# Single-residue changes in a minibinder against a Parashewanella DUF1488 protein

The target was a DUF1488 domain-containing protein from Parashewanella, or possibly one domain of it.

Target sequence: MNQSVIFTDSLEFNTKQNTIKFTAQSMGVDIPCYISTKQLSALLNEKVEPEKAMEVAESFRFDIEEHFEEKIDAEEFDENGAVFY

Starting minibinder, 93 residues: MRRREEREEIEEEIEEIKREMRELEEEFEEPFKELYEQIRELREMRERGEISPREYIRRYEDLVEEYRRVREELRREHRPYLEEIVEILRRDR

All structures were computed, and every statement about binding rests on a predicted rating of the interface, not on a measurement.

## Binder helix 2 and the C-terminal tail

The first candidate carried L82F, which exchanged a leucine in helix 2 of the binder for a larger, aromatic side chain. The starting design, which served as the baseline, could not be placed reliably on the target, so L82 had no known partners. The change was predicted to be deleterious and was dropped. The candidate's placement was also uncertain, leaving no contacts to explain the loss.

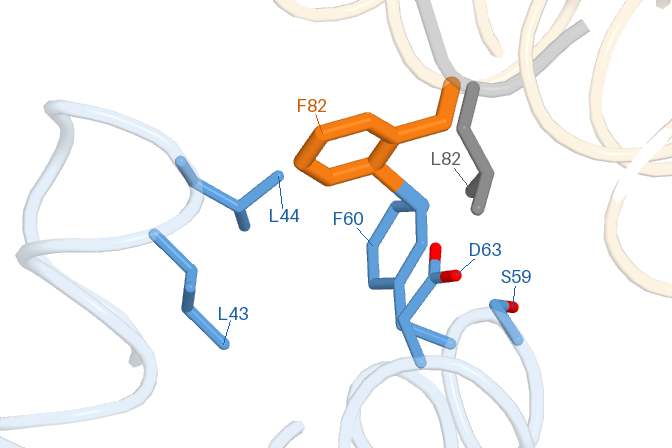
The L82F change near target L43, L44, S59, F60 and D63, with the old side chain in gray, the new one in orange and target residues in blue. These views use one predicted model apiece and draw its polar contacts as dashes; some don't hold up in repeat predictions, and the text doesn't count them.

E84R reversed the charge of a helix 2 glutamate whose contacts were likewise unknown. It was neutral by the score, and E84 was retained. No dependable binding mode emerged, and the result suggested only that the sign of this charge mattered little in the starting design.

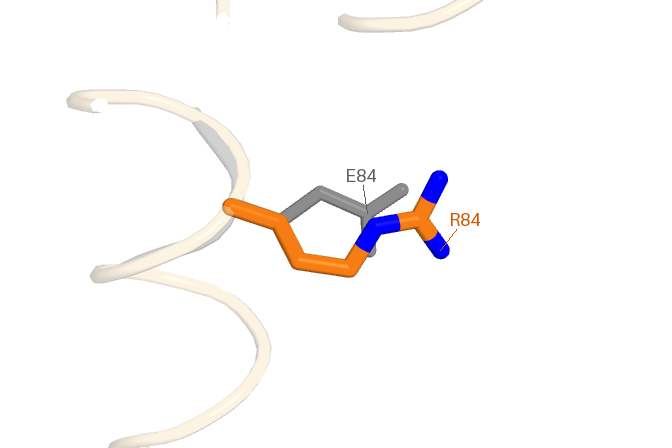
The E84R change, with no target residue near enough to be drawn.

Near the end of helix 2, R90M replaced an arginine of undetermined contacts with an uncharged, flexible methionine. Predicted affinity fell, and the baseline stayed as it was. Because the complex remained poorly defined, the loss could not be traced to a particular interaction.

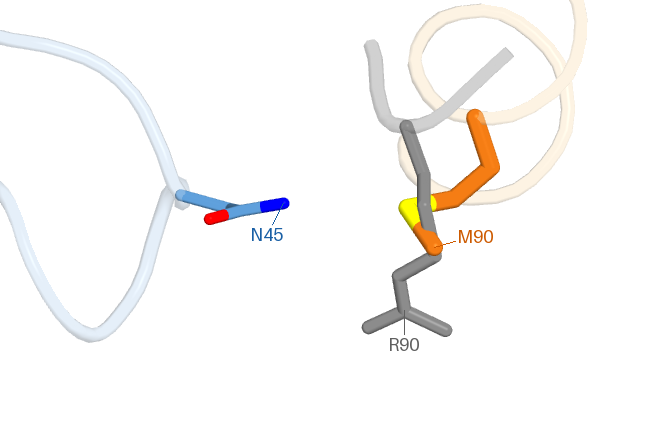
The R90M change beside target N45.

Y56I put a branched aliphatic residue in place of a tyrosine early in helix 2, again with no established partner. This candidate was inferior by the score and was set aside. It had no reliable placement either, so any role for the lost ring or hydroxyl was an inference from chemistry alone.

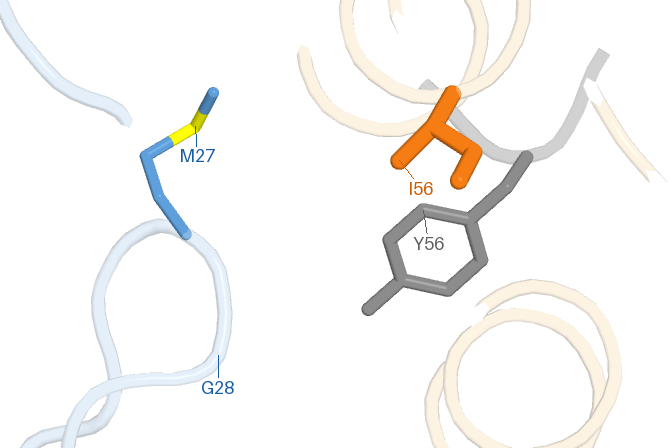
The Y56I change with target M27 and G28.

One helical turn further along, Y60G removed the whole side chain of another tyrosine with unresolved contacts. The change was expected to hurt and was not kept. The model supplied no trustworthy contacts. Glycine both gives up packing surface and tends to destabilize helices, and either effect could have contributed.

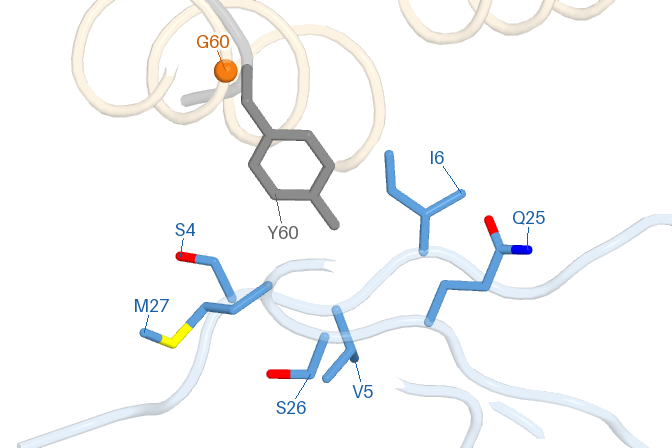
The Y60G change among target S4, V5, I6, Q25, S26 and M27.

R93H changed the binder's last residue, a loop arginine with no assignable partner, to a shorter and mostly uncharged histidine. Predicted affinity stayed about level, and the arginine remained. How this candidate sat on the target was still unclear.

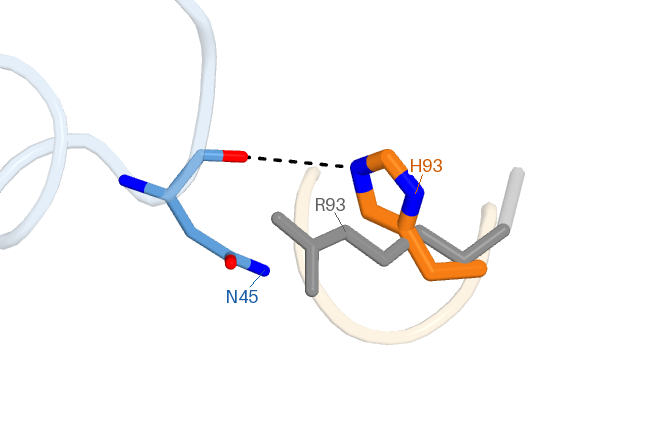
The R93H change near target N45.

## The central parts of the binder's helices

In helix 1, E37D shortened an acidic side chain by one methylene group while preserving its charge. What E37 touched, if anything, was unknown. The change was predicted to be neutral and was not carried forward. The complex stayed unresolved, although a small effect was consistent with so conservative an exchange.

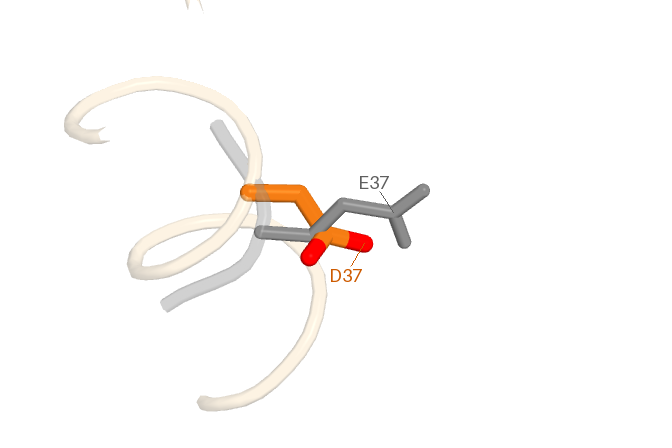
The E37D change, with no target residue within drawing range.

Y67I replaced a tyrosine in the middle of helix 2, whose partners could not be read from the baseline, with isoleucine. Predicted affinity declined, so Y67 stayed. No firm contacts accounted for this, but the result suggested that hydrophobic character alone could not substitute for the tyrosine.

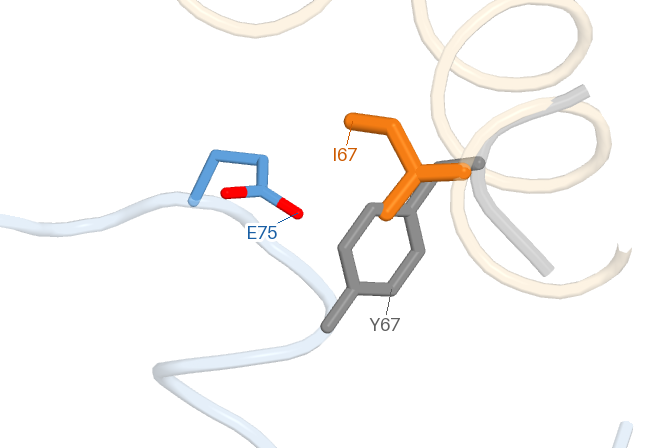
The Y67I change and target E75, with the old binder superimposed on the new pose.

R71N exchanged a long, positive helix 2 residue, also without defined contacts, for a short, neutral amide. The candidate proved inferior by the score and was discarded. Loss of charge or reach may have been responsible, although the uncertain placement did not show which.

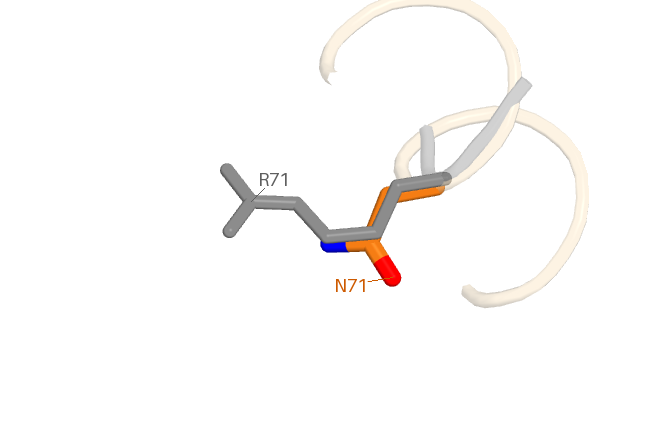
The R71N change, with the old binder superimposed on the new pose and no target residue close enough to draw.

R68K kept the positive charge at a nearby helix 2 position, where the arginine had no reliably modelled partner. The outcome was about neutral, and the starting design remained the baseline. In this candidate K68 formed a salt bridge with target E69. The pairing made chemical sense, but it brought no evident predicted advantage over arginine.

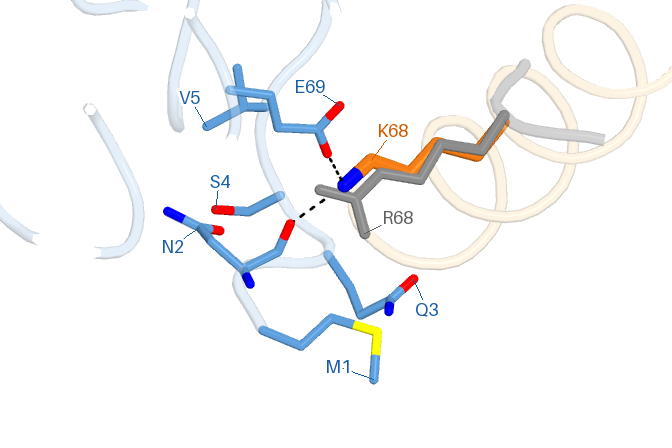
The R68K change with target E69 and the N-terminal residues M1 to V5.

E61M replaced a helix 2 glutamate, whose contacts were undetermined, with a nonpolar side chain of similar length. The modelled interface improved, and this candidate became the baseline. M61 rested against target S4 and M27, which lie in two separate loop segments. Methionine probably suited the site because it could pack beside another methionine without the cost of partly burying a carboxylate. The new baseline was defined well enough for the contacts of other binder residues to be read.

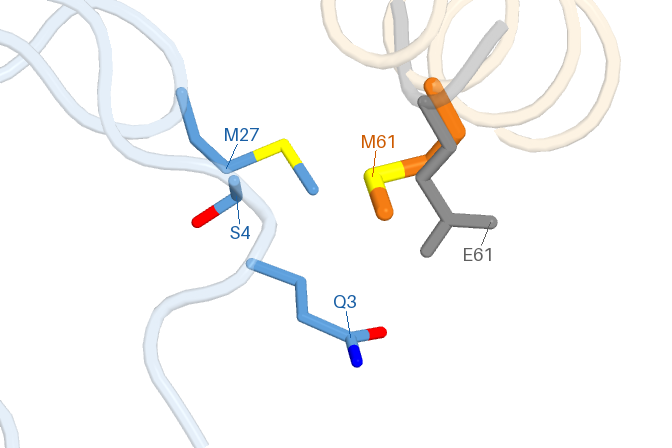
The E61M change beside target Q3, S4 and M27.

On the E61M background, Y60R introduced a charged residue next to the methionine. Y60 had lain against target S4 and M27 and had hydrogen-bonded to the backbone of both. Predicted affinity fell sharply, and the change was rejected. The binder no longer had a credible position on the target. Together with the earlier glycine result, this suggested that the site needed a rigid ring with a well-placed hydroxyl, which neither an absent side chain nor a long, flexible one could supply.

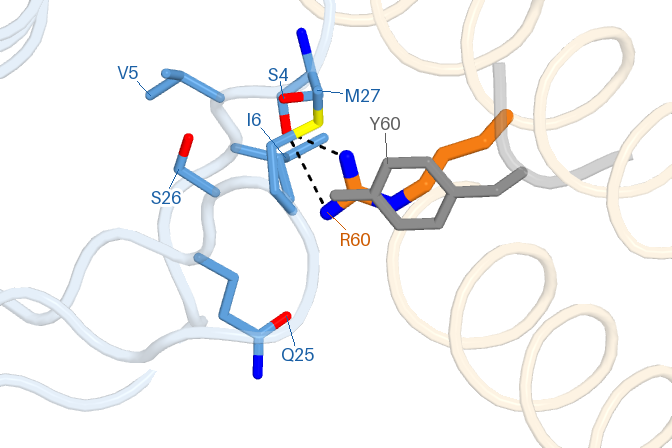
The Y60R change among target residues S4 to I6 and Q25 to M27.

Y67S retained a hydroxyl group but removed the ring that carried it. In the baseline, Y67 packed against target I6 and made a hydrogen bond to the backbone of target F7. The change was predicted to be strongly deleterious and was not adopted. The binding mode again became uncertain. Serine was presumably too short to reach the backbone or cover I6. As isoleucine had also done worse here, the position appeared to depend on the tyrosine's combination of packing and hydrogen bonding.

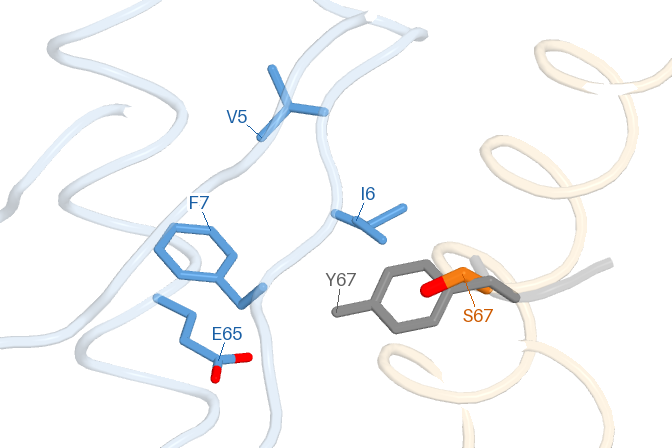
The Y67S change with target V5, I6, F7 and E65, the variant being superimposed on the earlier design's pose.

R71K substituted one basic residue for another. R71 had leaned on target F62 while forming salt bridges with target E65 and E69, all in a helical region. The modelled interface neither improved nor deteriorated appreciably, and the arginine was kept. K71 preserved both salt bridges and the F62 contact, and also packed against E65. Set beside the loss with asparagine in the starting design, this implied that a long, positive side chain mattered more than the guanidinium group itself.

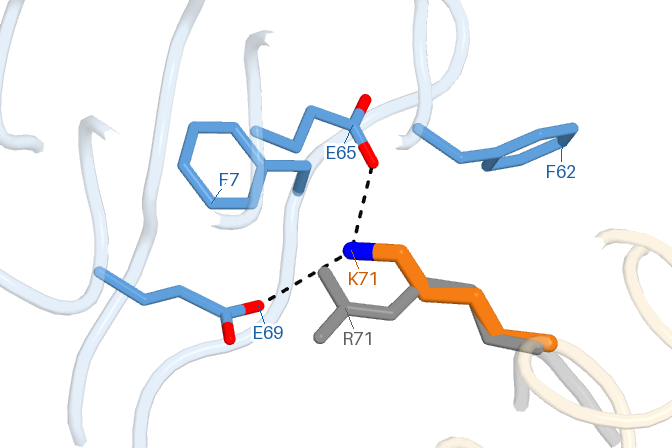
The R71K change facing target F7, F62, E65 and E69.

## The end of binder helix 2 and target L44

L89V shortened a hydrophobic residue near the end of helix 2, where the leucine had been in contact with target L44. The change was predicted to be beneficial, making E61M/L89V the baseline. V89 still met L44 and now touched target E46 as well. Farther along the interface, binder R68 gained a hydrogen bond to the backbone of target V5. The smaller side chain may have let the long helix settle differently against the target, so the benefit need not have been purely local.

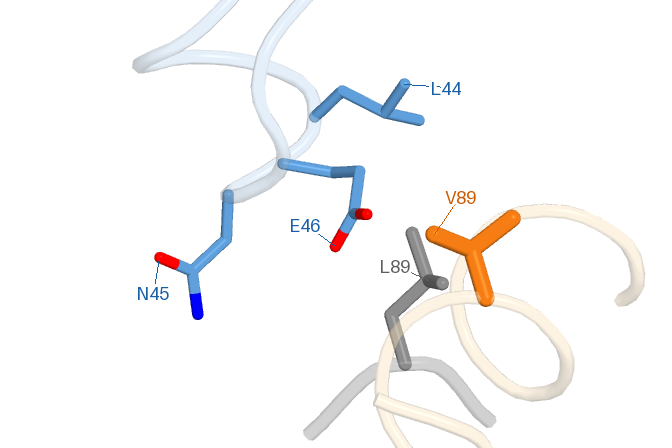
The L89V change next to target L44, N45 and E46.

## The target-facing side of binder helix 1

Y36R placed an arginine in helix 1, where the tyrosine had packed against target T8 and D9 and hydrogen-bonded to the backbone of target F7. The modelled interface deteriorated severely, and Y36 was retained. The candidate could not be positioned with confidence. Although a positive charge might have seemed a good match for D9, it apparently could not make up for the ring's packing and the backbone hydrogen bond.

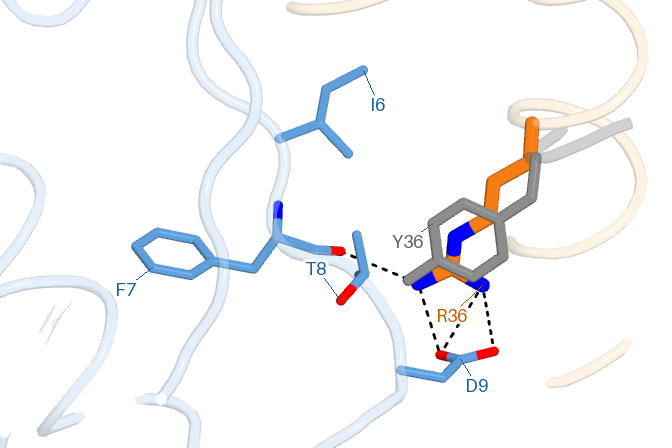
The Y36R change alongside target I6, F7, T8 and D9.

K18W exchanged a lysine earlier in helix 1 for a bulky tryptophan. K18 had lain against target E55 and formed a salt bridge with it. Predicted affinity rose by a large margin, and the change was kept. W18 packed against target K52 and E55 and made a hydrogen bond to target S59.

Its neighbors gained salt bridges too, binder E15 with target K52 and binder R22 with target E55, while binder E25 came near the similarly charged target E58. The indole probably covered the aliphatic stems of K52 and E55 while leaving their charged ends free to pair. Removing the lysine may also have eased repulsion from K52. These gains seemed to outweigh any cost of the acidic pair, although their separate contributions were not isolated.

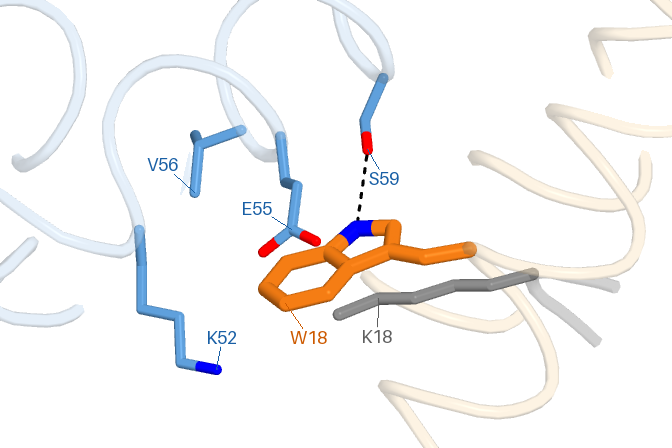
The K18W change with target K52, E55, V56 and S59.

## The interface as a whole

The best design overall was K18W/E61M/L89V. It was far superior to the starting design by the score, and its interface was predicted with confidence.

Final sequence: MRRREEREEIEEEIEEIWREMRELEEEFEEPFKELYEQIRELREMRERGEISPREYIRRYMDLVEEYRRVREELRREHRPYLEEIVEIVRRDR

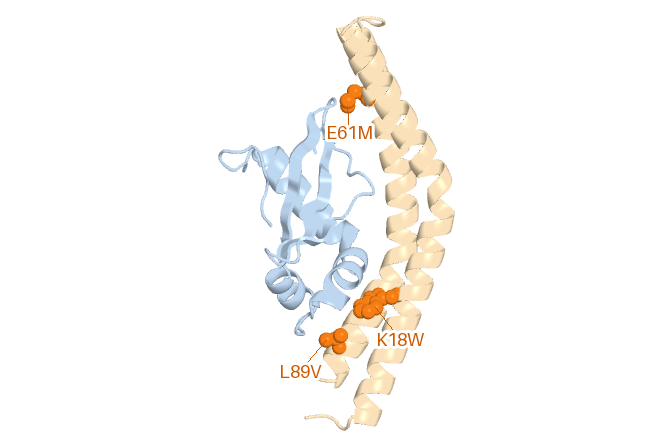
The whole final complex, with the target in pale blue, the binder in pale orange and the side chains changed by K18W/E61M/L89V as orange spheres.

The predictions favored tyrosines against the target's loops, where they could both pack and hydrogen-bond to the backbone. Binder Y36 and Y67 bonded to target F7 and flanked target I6, while binder Y60 engaged target S4 and M27. Binder Y56 lay against M27 and bonded to the backbone of target G28. Every replacement tried at these four positions lowered predicted affinity, although no other aromatic residue was tested. Beside them, methionine was preferred to glutamate at binder position 61, which in the final model packed only against target S4.

Along the target's acidic helical face, the predictions favored long, basic side chains. Binder R68 paired with target E69, binder R71 with target E65 and E69, and binder R75 with target E66. Lysine served about as well as arginine at 68 and 71. The adjoining nonpolar surface appeared to suit aliphatic residues of modest size, with leucine preferred to phenylalanine at binder position 82, against target S59 and F60, and valine to leucine at 89, against target L44. Binder L74 and H78 covered target F62, and binder V86 met target F60, but these were never varied. At target K52, E55 and S59, the favored arrangement was a tryptophan at binder position 18 flanked by complementary charges.

The predictions argued against trading the interface tyrosines for small, aliphatic or charged residues, against a short, neutral residue at 71, and against added bulk at 82. They also disfavored methionine at 90, for reasons the contacts did not reveal. The neutral results at binder positions 37, 84 and 93 came from poorly defined complexes and were weak evidence of tolerance, particularly for R93, which formed a salt bridge with target E46 in the final model.